A loop phenylalanine stood out among the lysines and arginines at one site on the target, Protein LURP-one-related 7 from Arabidopsis thaliana.

Target sequence: MADSETPYHPDPEDLRRIPVDLFASKKLPGLSSGDLGFADSSEHLVFILRKSSSSLKSLLDSSGVPLFSISRLHNGVWELHKGDVEKRKDLVLTVKRTSKRFSKTESEVSFAGESSENLVIKGVPFQKSCTIYSQDSIVAQTSLMYKLRQIYVGRSKFRLTIFPGSIDHSLVVAMVAIFLQG

Starting nanobody: ELQLVESGGGLVQAGGSLTVSCAASGFTFDDYAMGWSRQAPGKERELVAGITSGGSTYYADTVKGRFTISRDNAKNTLYLQMNSLKPEDTAMYYCAADQWYDSSGYEYFDYWGQGTQVTVSG

Folding the sequences together gives this model.
């Protein structure tokens, strides 16, 4: 059995085929009061969601550097722009509610530019439930961890699973944040 | 300091209607998810209805079609319109608020009011 030609280190594309879990919590090491943190399985912060006003939020990296600004328009449409809330640049995507039946909500994500493909988000925002679809494929999905009495005493938490694909994880987190806020 | 004050409770006959309201102060009302929970004597607290900052609503199966939650952000007020009331709707009704609302598992909300009693006779 000659395996000397097979590399022992994993192919980078194989590593990208594994789903990634992020854990949302209001109480994590290094997280400021009032922020919502998204951490990896080792409780290291990956993204921070910070509120600036009733209709304006920032998504930050683990170092606190602004990645996107999230704003709600008067007509109920949400916009995601690159950069800080004060220096907003290119529009990246919009999210618009397309259906609401009692507790169940559907929204459509439209990317700026020439992309012809939209995403669909379905779920129950009030219950931290959402699933993001690209046509027939699931891009990401939330799970309700705190119903199992998690070790994070007195805190509520949900899990966001991001499936392998081409969509940037920071965009997925932004879309979830928008959908769950309404 | 965040405060939630419920009002509008009382005695009503079965089949009747009642609106309870919740006046909020000490925070930016628009930013918060709001909800109504109820607790009948000897029973666990139950989330009855919720509304996100963006206006998406939730109703428990026991009240769907009879109760309507709404919010008036200009007046910092949350409402619960209760129609076709039944004796089993008798409970203390609590207003609640949360910036990053959690689901109905264990801790529904960070902030709670003192409650208003609704009693349905007949």
């Amino acid at each position: 059995m000659a395996d000397s030609e097979t590399p022992y280190h994993p192919d980078p594309e194989d590593l990208r085929r594994i789903p990634v879990d992020l854990f949302a919590s209001k109480k994590l090491p290094g997280l400021s009061s009032g922020d919502l943190g998204f951490a990896d399985s080792s409780e290291h912060l990956v993204f921070i969601l910070r509120k600036s006003s009733s209709s304006l939020k920032s998504l930050l990296d683990s170092s606190g550097v602004p990645l996107f600004s999230i704003s709600r328009l008067h007509n109920g449409v949400w916009e995601l722009h690159k950069g800080d809330v004060e220096k907003r640049k290119d529009l990246v995507l919009t999210v618009k509610r397309t259906s609401k039946r009692f507790s169940k909500t559907e929204s459509e994500v439209s990317f700026a530019g020439e992309s012809s493909e939209n995403l669909v988000i379905k779920g129950v925002p009030f219950q931290k439930s959402c699933t993001i679809y690209s046509q027939d494929s699931i891009v990401a999905q939330t799970s309700l961890m705190y119903k199992l009495r998690q070790i994070y005493v007195g805190r509520s938490k949900f899990r966001l699973t991001i499936f392998p694909g081409s969509i940037d994880h920071s965009l997925v987190v932004a879309m979830v944040a928008i959908f769950l806020q309404g | 300091e965040l405060q939630l004050v419920e009002s509008g409770g009382g005695l009503v006959q079965a089949g009747g209607s009642l609106t309870v309201s919740c006046a909020a102060s000490g925070f930016t009302f628009d930013d918060y998810a709001m909800g109504w929970s109820r607790q009948a004597p000897g029973k666990e607290r139950e989330l009855v209805a919720g509304i996100t900052s963006g206006g998406s609503t939730y109703y428990a199966d026991t009240v769907k079609g009879r109760f309507t939650i709404s919010r008036d952000n200009a007046k910092n007020t949350l409402y619960l319109q209760m129609n076709s009331l039944k004796p089993e709707d008798t409970a203390m009704y609590y207003c609640a608020a949360d910036q990053w609302y959690d689901s109905s598992g264990y801790e529904y909300f960070d902030y709670w009011g003192q409650g208003t009693q609704v009693t349905v006779s007949g």

All structures and effects on binding came from computation, not experiment. Numbering ran sequentially along each chain, not by an antibody scheme. Each variant was built on and compared with the incumbent, the best design so far.

The first variant made the replacements W100F and Y106W in CDR3. The starting nanobody had no reliable placement on the target, so the old contacts were unknown. Predicted affinity stayed about level, and the new rings brought no defined interface.

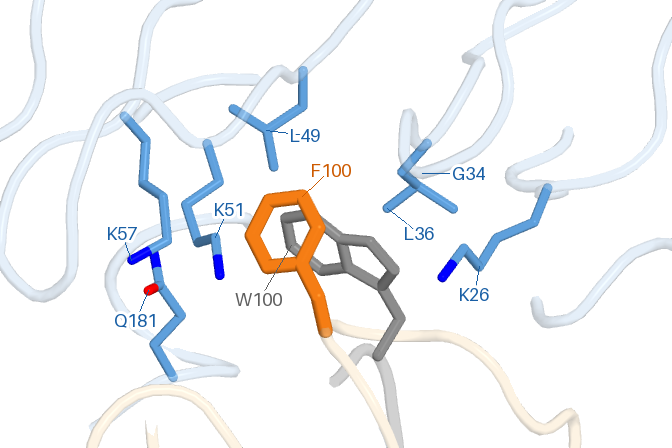
W100F near target K26, L36 and K51, with the old side chain gray, the new one orange and target residues blue. Here and below, any dashes link polar atoms that lie close in one sampled model; some don't hold up in repeat predictions, and the text doesn't count them.

W100Y, S103W and Y106S redistributed the aromatic residues of CDR3. This was an equally poor predicted binder, again without trustworthy contacts.

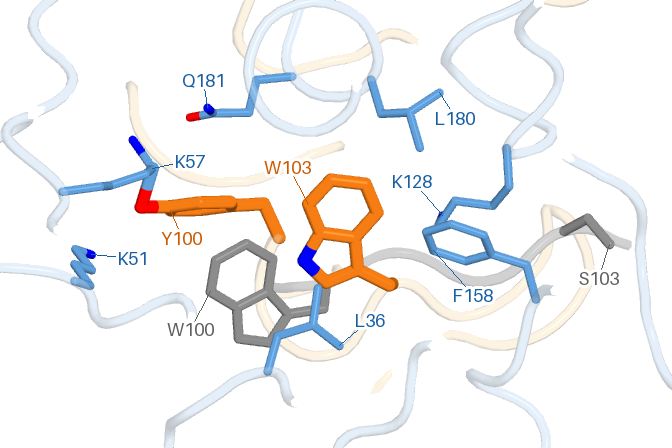
W100Y and S103W with target L36, K51, K128 and F158.

D31E lengthened an acid in CDR1, while G50M added bulk and Y59T removed a ring in CDR2. Predicted binding remained just as weak, and the nanobody's position just as uncertain.

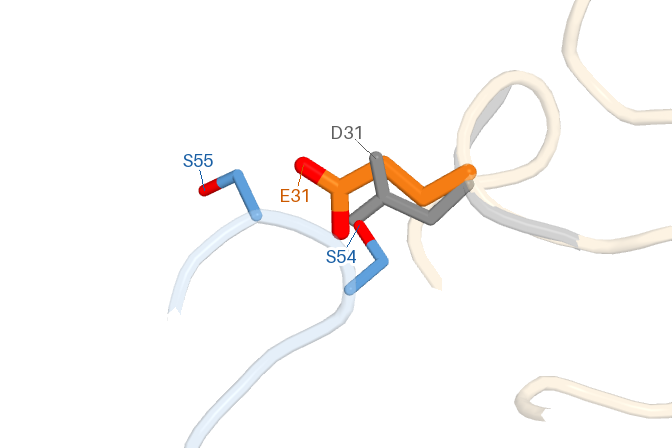
D31E near target S54 and S55, with the old binder superimposed on the new pose.

G55D put an acid in CDR2, alongside W100Y and Y106W in CDR3. Predicted affinity rose, and this variant became the incumbent. Y100 lay against target K26, G34, D35, L36 and K51 and hydrogen-bonded to the G34 backbone. D55 made a backbone hydrogen bond with target K100, while W106 found no lasting partner. Tyrosine plausibly suited a patch offering both aliphatic surface and free backbone groups, but no replacement was tested alone.

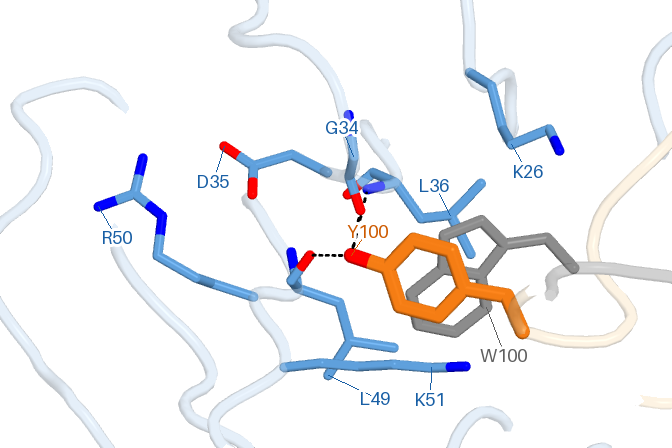
W100Y among target K26, G34, D35, L36 and K51.

S53Q enlarged a CDR2 serine that had a backbone hydrogen bond with target R72. The variant was predicted to bind far more weakly and could no longer be placed reliably. Perhaps a longer, uncharged side chain gained nothing in these basic surroundings to offset its bulk.

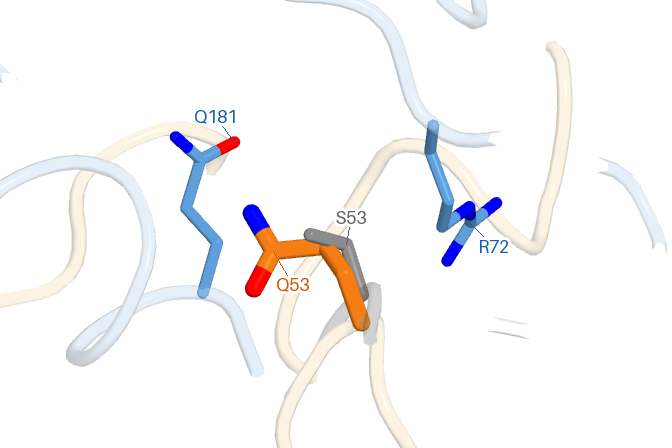
S53Q beside target R72 and Q181.

A33V changed a CDR1 alanine that grazed target F126, and D55G changed the residue bonded to target K100. Predicted affinity fell sharply, leaving no dependable contacts. Branched valine may have crowded F126, although the two effects could not be separated.

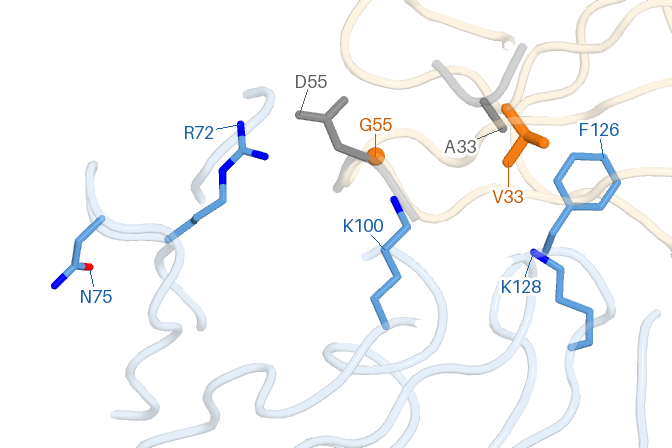
D55G and A33V with target R72, K100 and F126.

S53E, Y100W and S103D altered the serine bonded to target R72, the tyrosine by target G34, and a serine with a backbone hydrogen bond to target K128. Predicted affinity hardly moved, so the incumbent stayed. E53 kept the R72 bond and formed salt bridges with target K51 and K57. W100 kept the G34 bond and reached target L49, while D103 hydrogen-bonded with target S25, K26 and S156. Binder T52, however, lost its bond to the target Q181 backbone. That loss and the cost of stripping water from charges may have cancelled the gains.

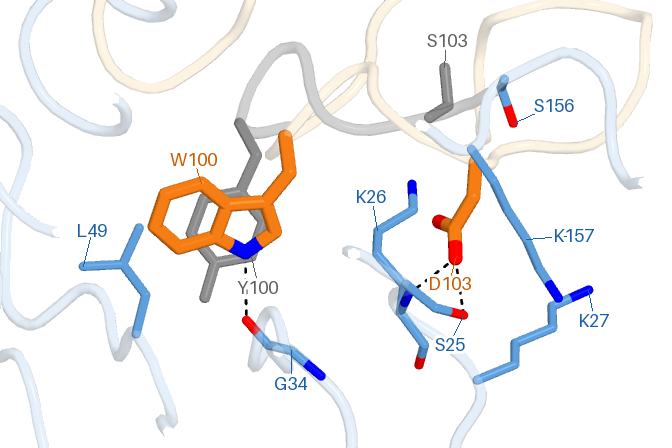
Y100W and S103D with target S25, K26, G34, L49 and S156.

D55G, at the contact with target K100, was paired with Y101F, which took the hydroxyl from a ring resting on target F126 and K128. The result was a much poorer predicted binder. With no credible pose, contacts could not explain why.

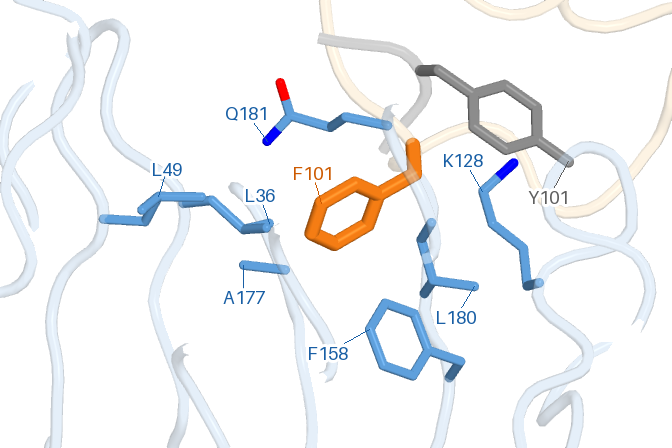
Y101F among target L36, K128, F158 and L180.

The same pair was joined by Y100L, replacing the ring that bonded to target G34. This variant was predicted to bind more weakly than the incumbent, and its placement was unresolved. A leucine side chain could not supply that hydrogen bond, but its share of the loss was unknown.

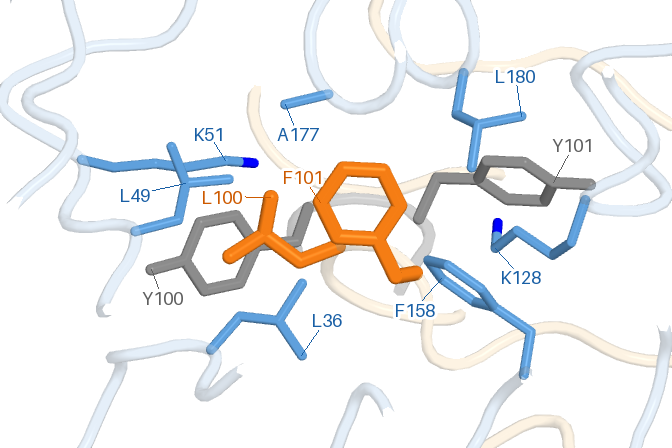
Y101F and Y100L with target L36, L49, K51 and F158.

In CDR3, D102G removed an aspartate that touched target L36 and formed a salt bridge with target K26, and E107Q neutralized a residue with no stable partner. Predicted affinity rose, and both replacements were carried forward. G102 made a backbone hydrogen bond with target K128, neighbouring Y101 gained packing on target L36 and F158, and Q107 stayed unengaged. Glycine's flexibility may have let the ring settle into a hydrophobic patch, though the reduced negative charge could also have mattered.

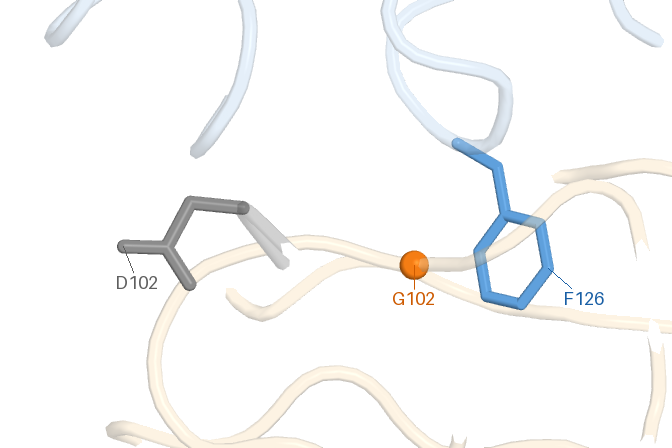
D102G near target F126, with the old binder superimposed on the new pose.

T52V, D55E, D98N and Y101W came together. T52 had rested on target P125 and F126 and bonded to the Q181 backbone, D55 had bonded to target K100, and D98 had paired with target K26. Y101 had sat among target L36, K128, F158, L180 and Q181. Predicted affinity fell steeply, and no clear binding mode remained. A lost hydrogen bond, a lost salt bridge or an oversized ring could each have contributed.

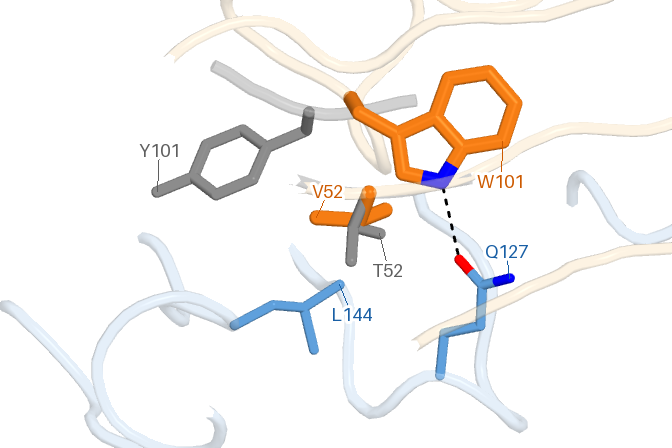
Y101W and T52V near target Q127 and L144, with the old binder superimposed on the new pose.

D55G and Y101F were combined with S103E and Q107E. Besides the contact with target K100 and the ring in the hydrophobic patch, these changed a serine bonded backbone to backbone with target F126 and an unengaged glutamine. The variant was predicted to bind more tightly and became the incumbent. F101 kept the tyrosine's partners and added target L49 and A177. E103 formed a salt bridge with target K26 and touched S156, G55 retained the K100 bond, and E107 made no lasting contact. Phenylalanine plausibly fitted the nonpolar patch, but D55G with Y101F had fared badly before, so any benefit apparently depended on context, perhaps G102 or E103.

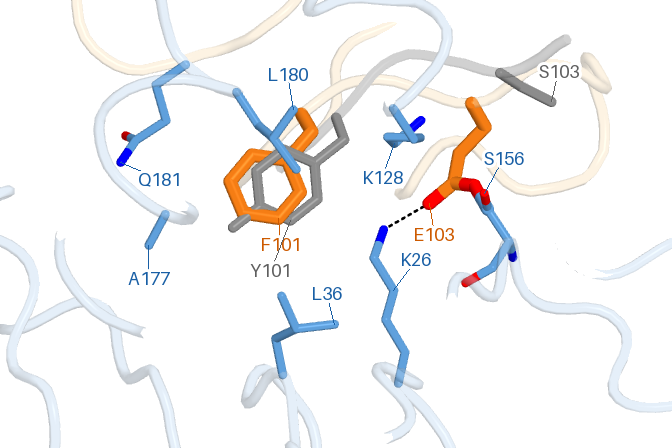
Y101F and S103E with target K26, L36, S156, A177 and L180.

G50L added a side chain where CDR2 only brushed target F126. Predicted affinity fell a long way, and the pose became uncertain. There was probably too little room for leucine beside that ring.

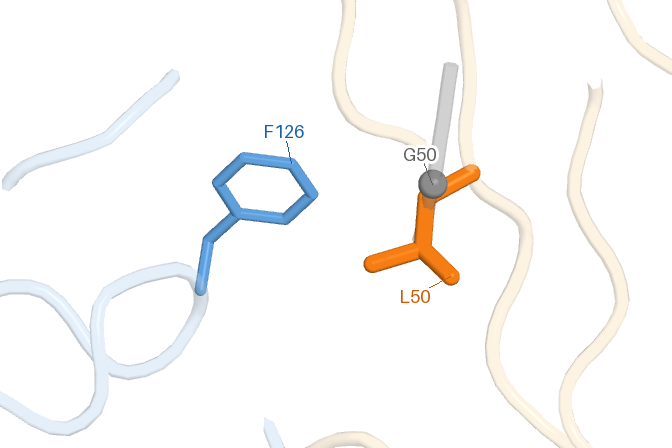
G50L beside target F126.

Y100N replaced a tyrosine that now lay against target G34, D35, L36, L49 and K57 and bonded to the G34 and L49 backbones. This was a far poorer predicted binder. N100 touched only target K26, and binder D30 and S53 lost hydrogen bonds to target R72, although new bonds appeared elsewhere. Asparagine was probably too short to fill the site, letting the interface shift.

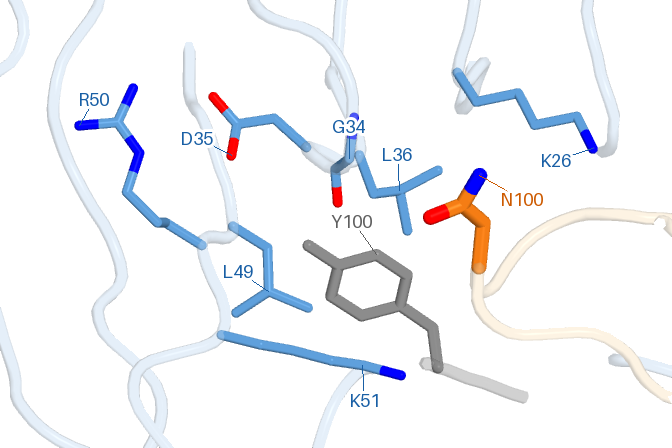
Y100N among target K26, G34, D35, L36 and L49.

The best design overall carried W100Y, Y101F, D102G, S103E and Y106W. It was predicted to bind far more tightly than the start, with moderate confidence in its modelled interface.

Final nanobody: ELQLVESGGGLVQAGGSLTVSCAASGFTFDDYAMGWSRQAPGKERELVAGITSGGSTYYADTVKGRFTISRDNAKNTLYLQMNSLKPEDTAMYYCAADQYFGESGWEYFDYWGQGTQVTVSG

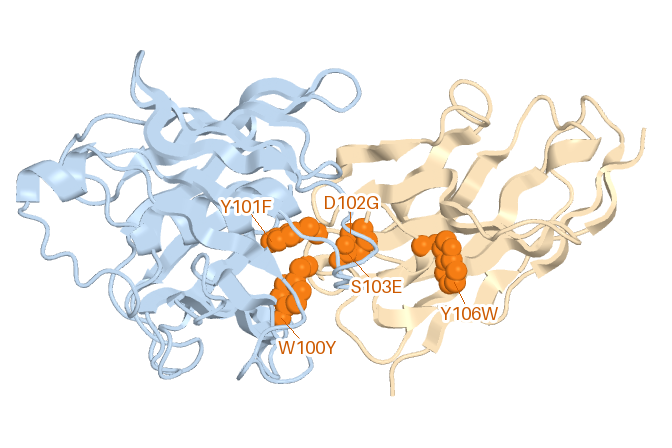
The whole final complex, with the target pale blue, the binder pale orange and side chains differing from the start as orange spheres.

The predictions favored adjacent aromatic residues in CDR3. Position 100 suited a ring able to hydrogen-bond to the target G34 backbone, and 101 suited phenylalanine against target L36, L49, F158, A177 and L180, in a loop that also carried G102 and E103. Acids at binder 98, 103 and 110 surrounded target K26. In CDR2, small residues from T52 to S56 hydrogen-bonded with the target's C-terminal Q181 and G182 and with its R72, R97 and K100, while binder L47, T52 and Y58 packed around target F126. The predictions argued against leucine at 50, glutamine at 53 and asparagine at 100 and, less certainly, against extra bulk at 33 or 101.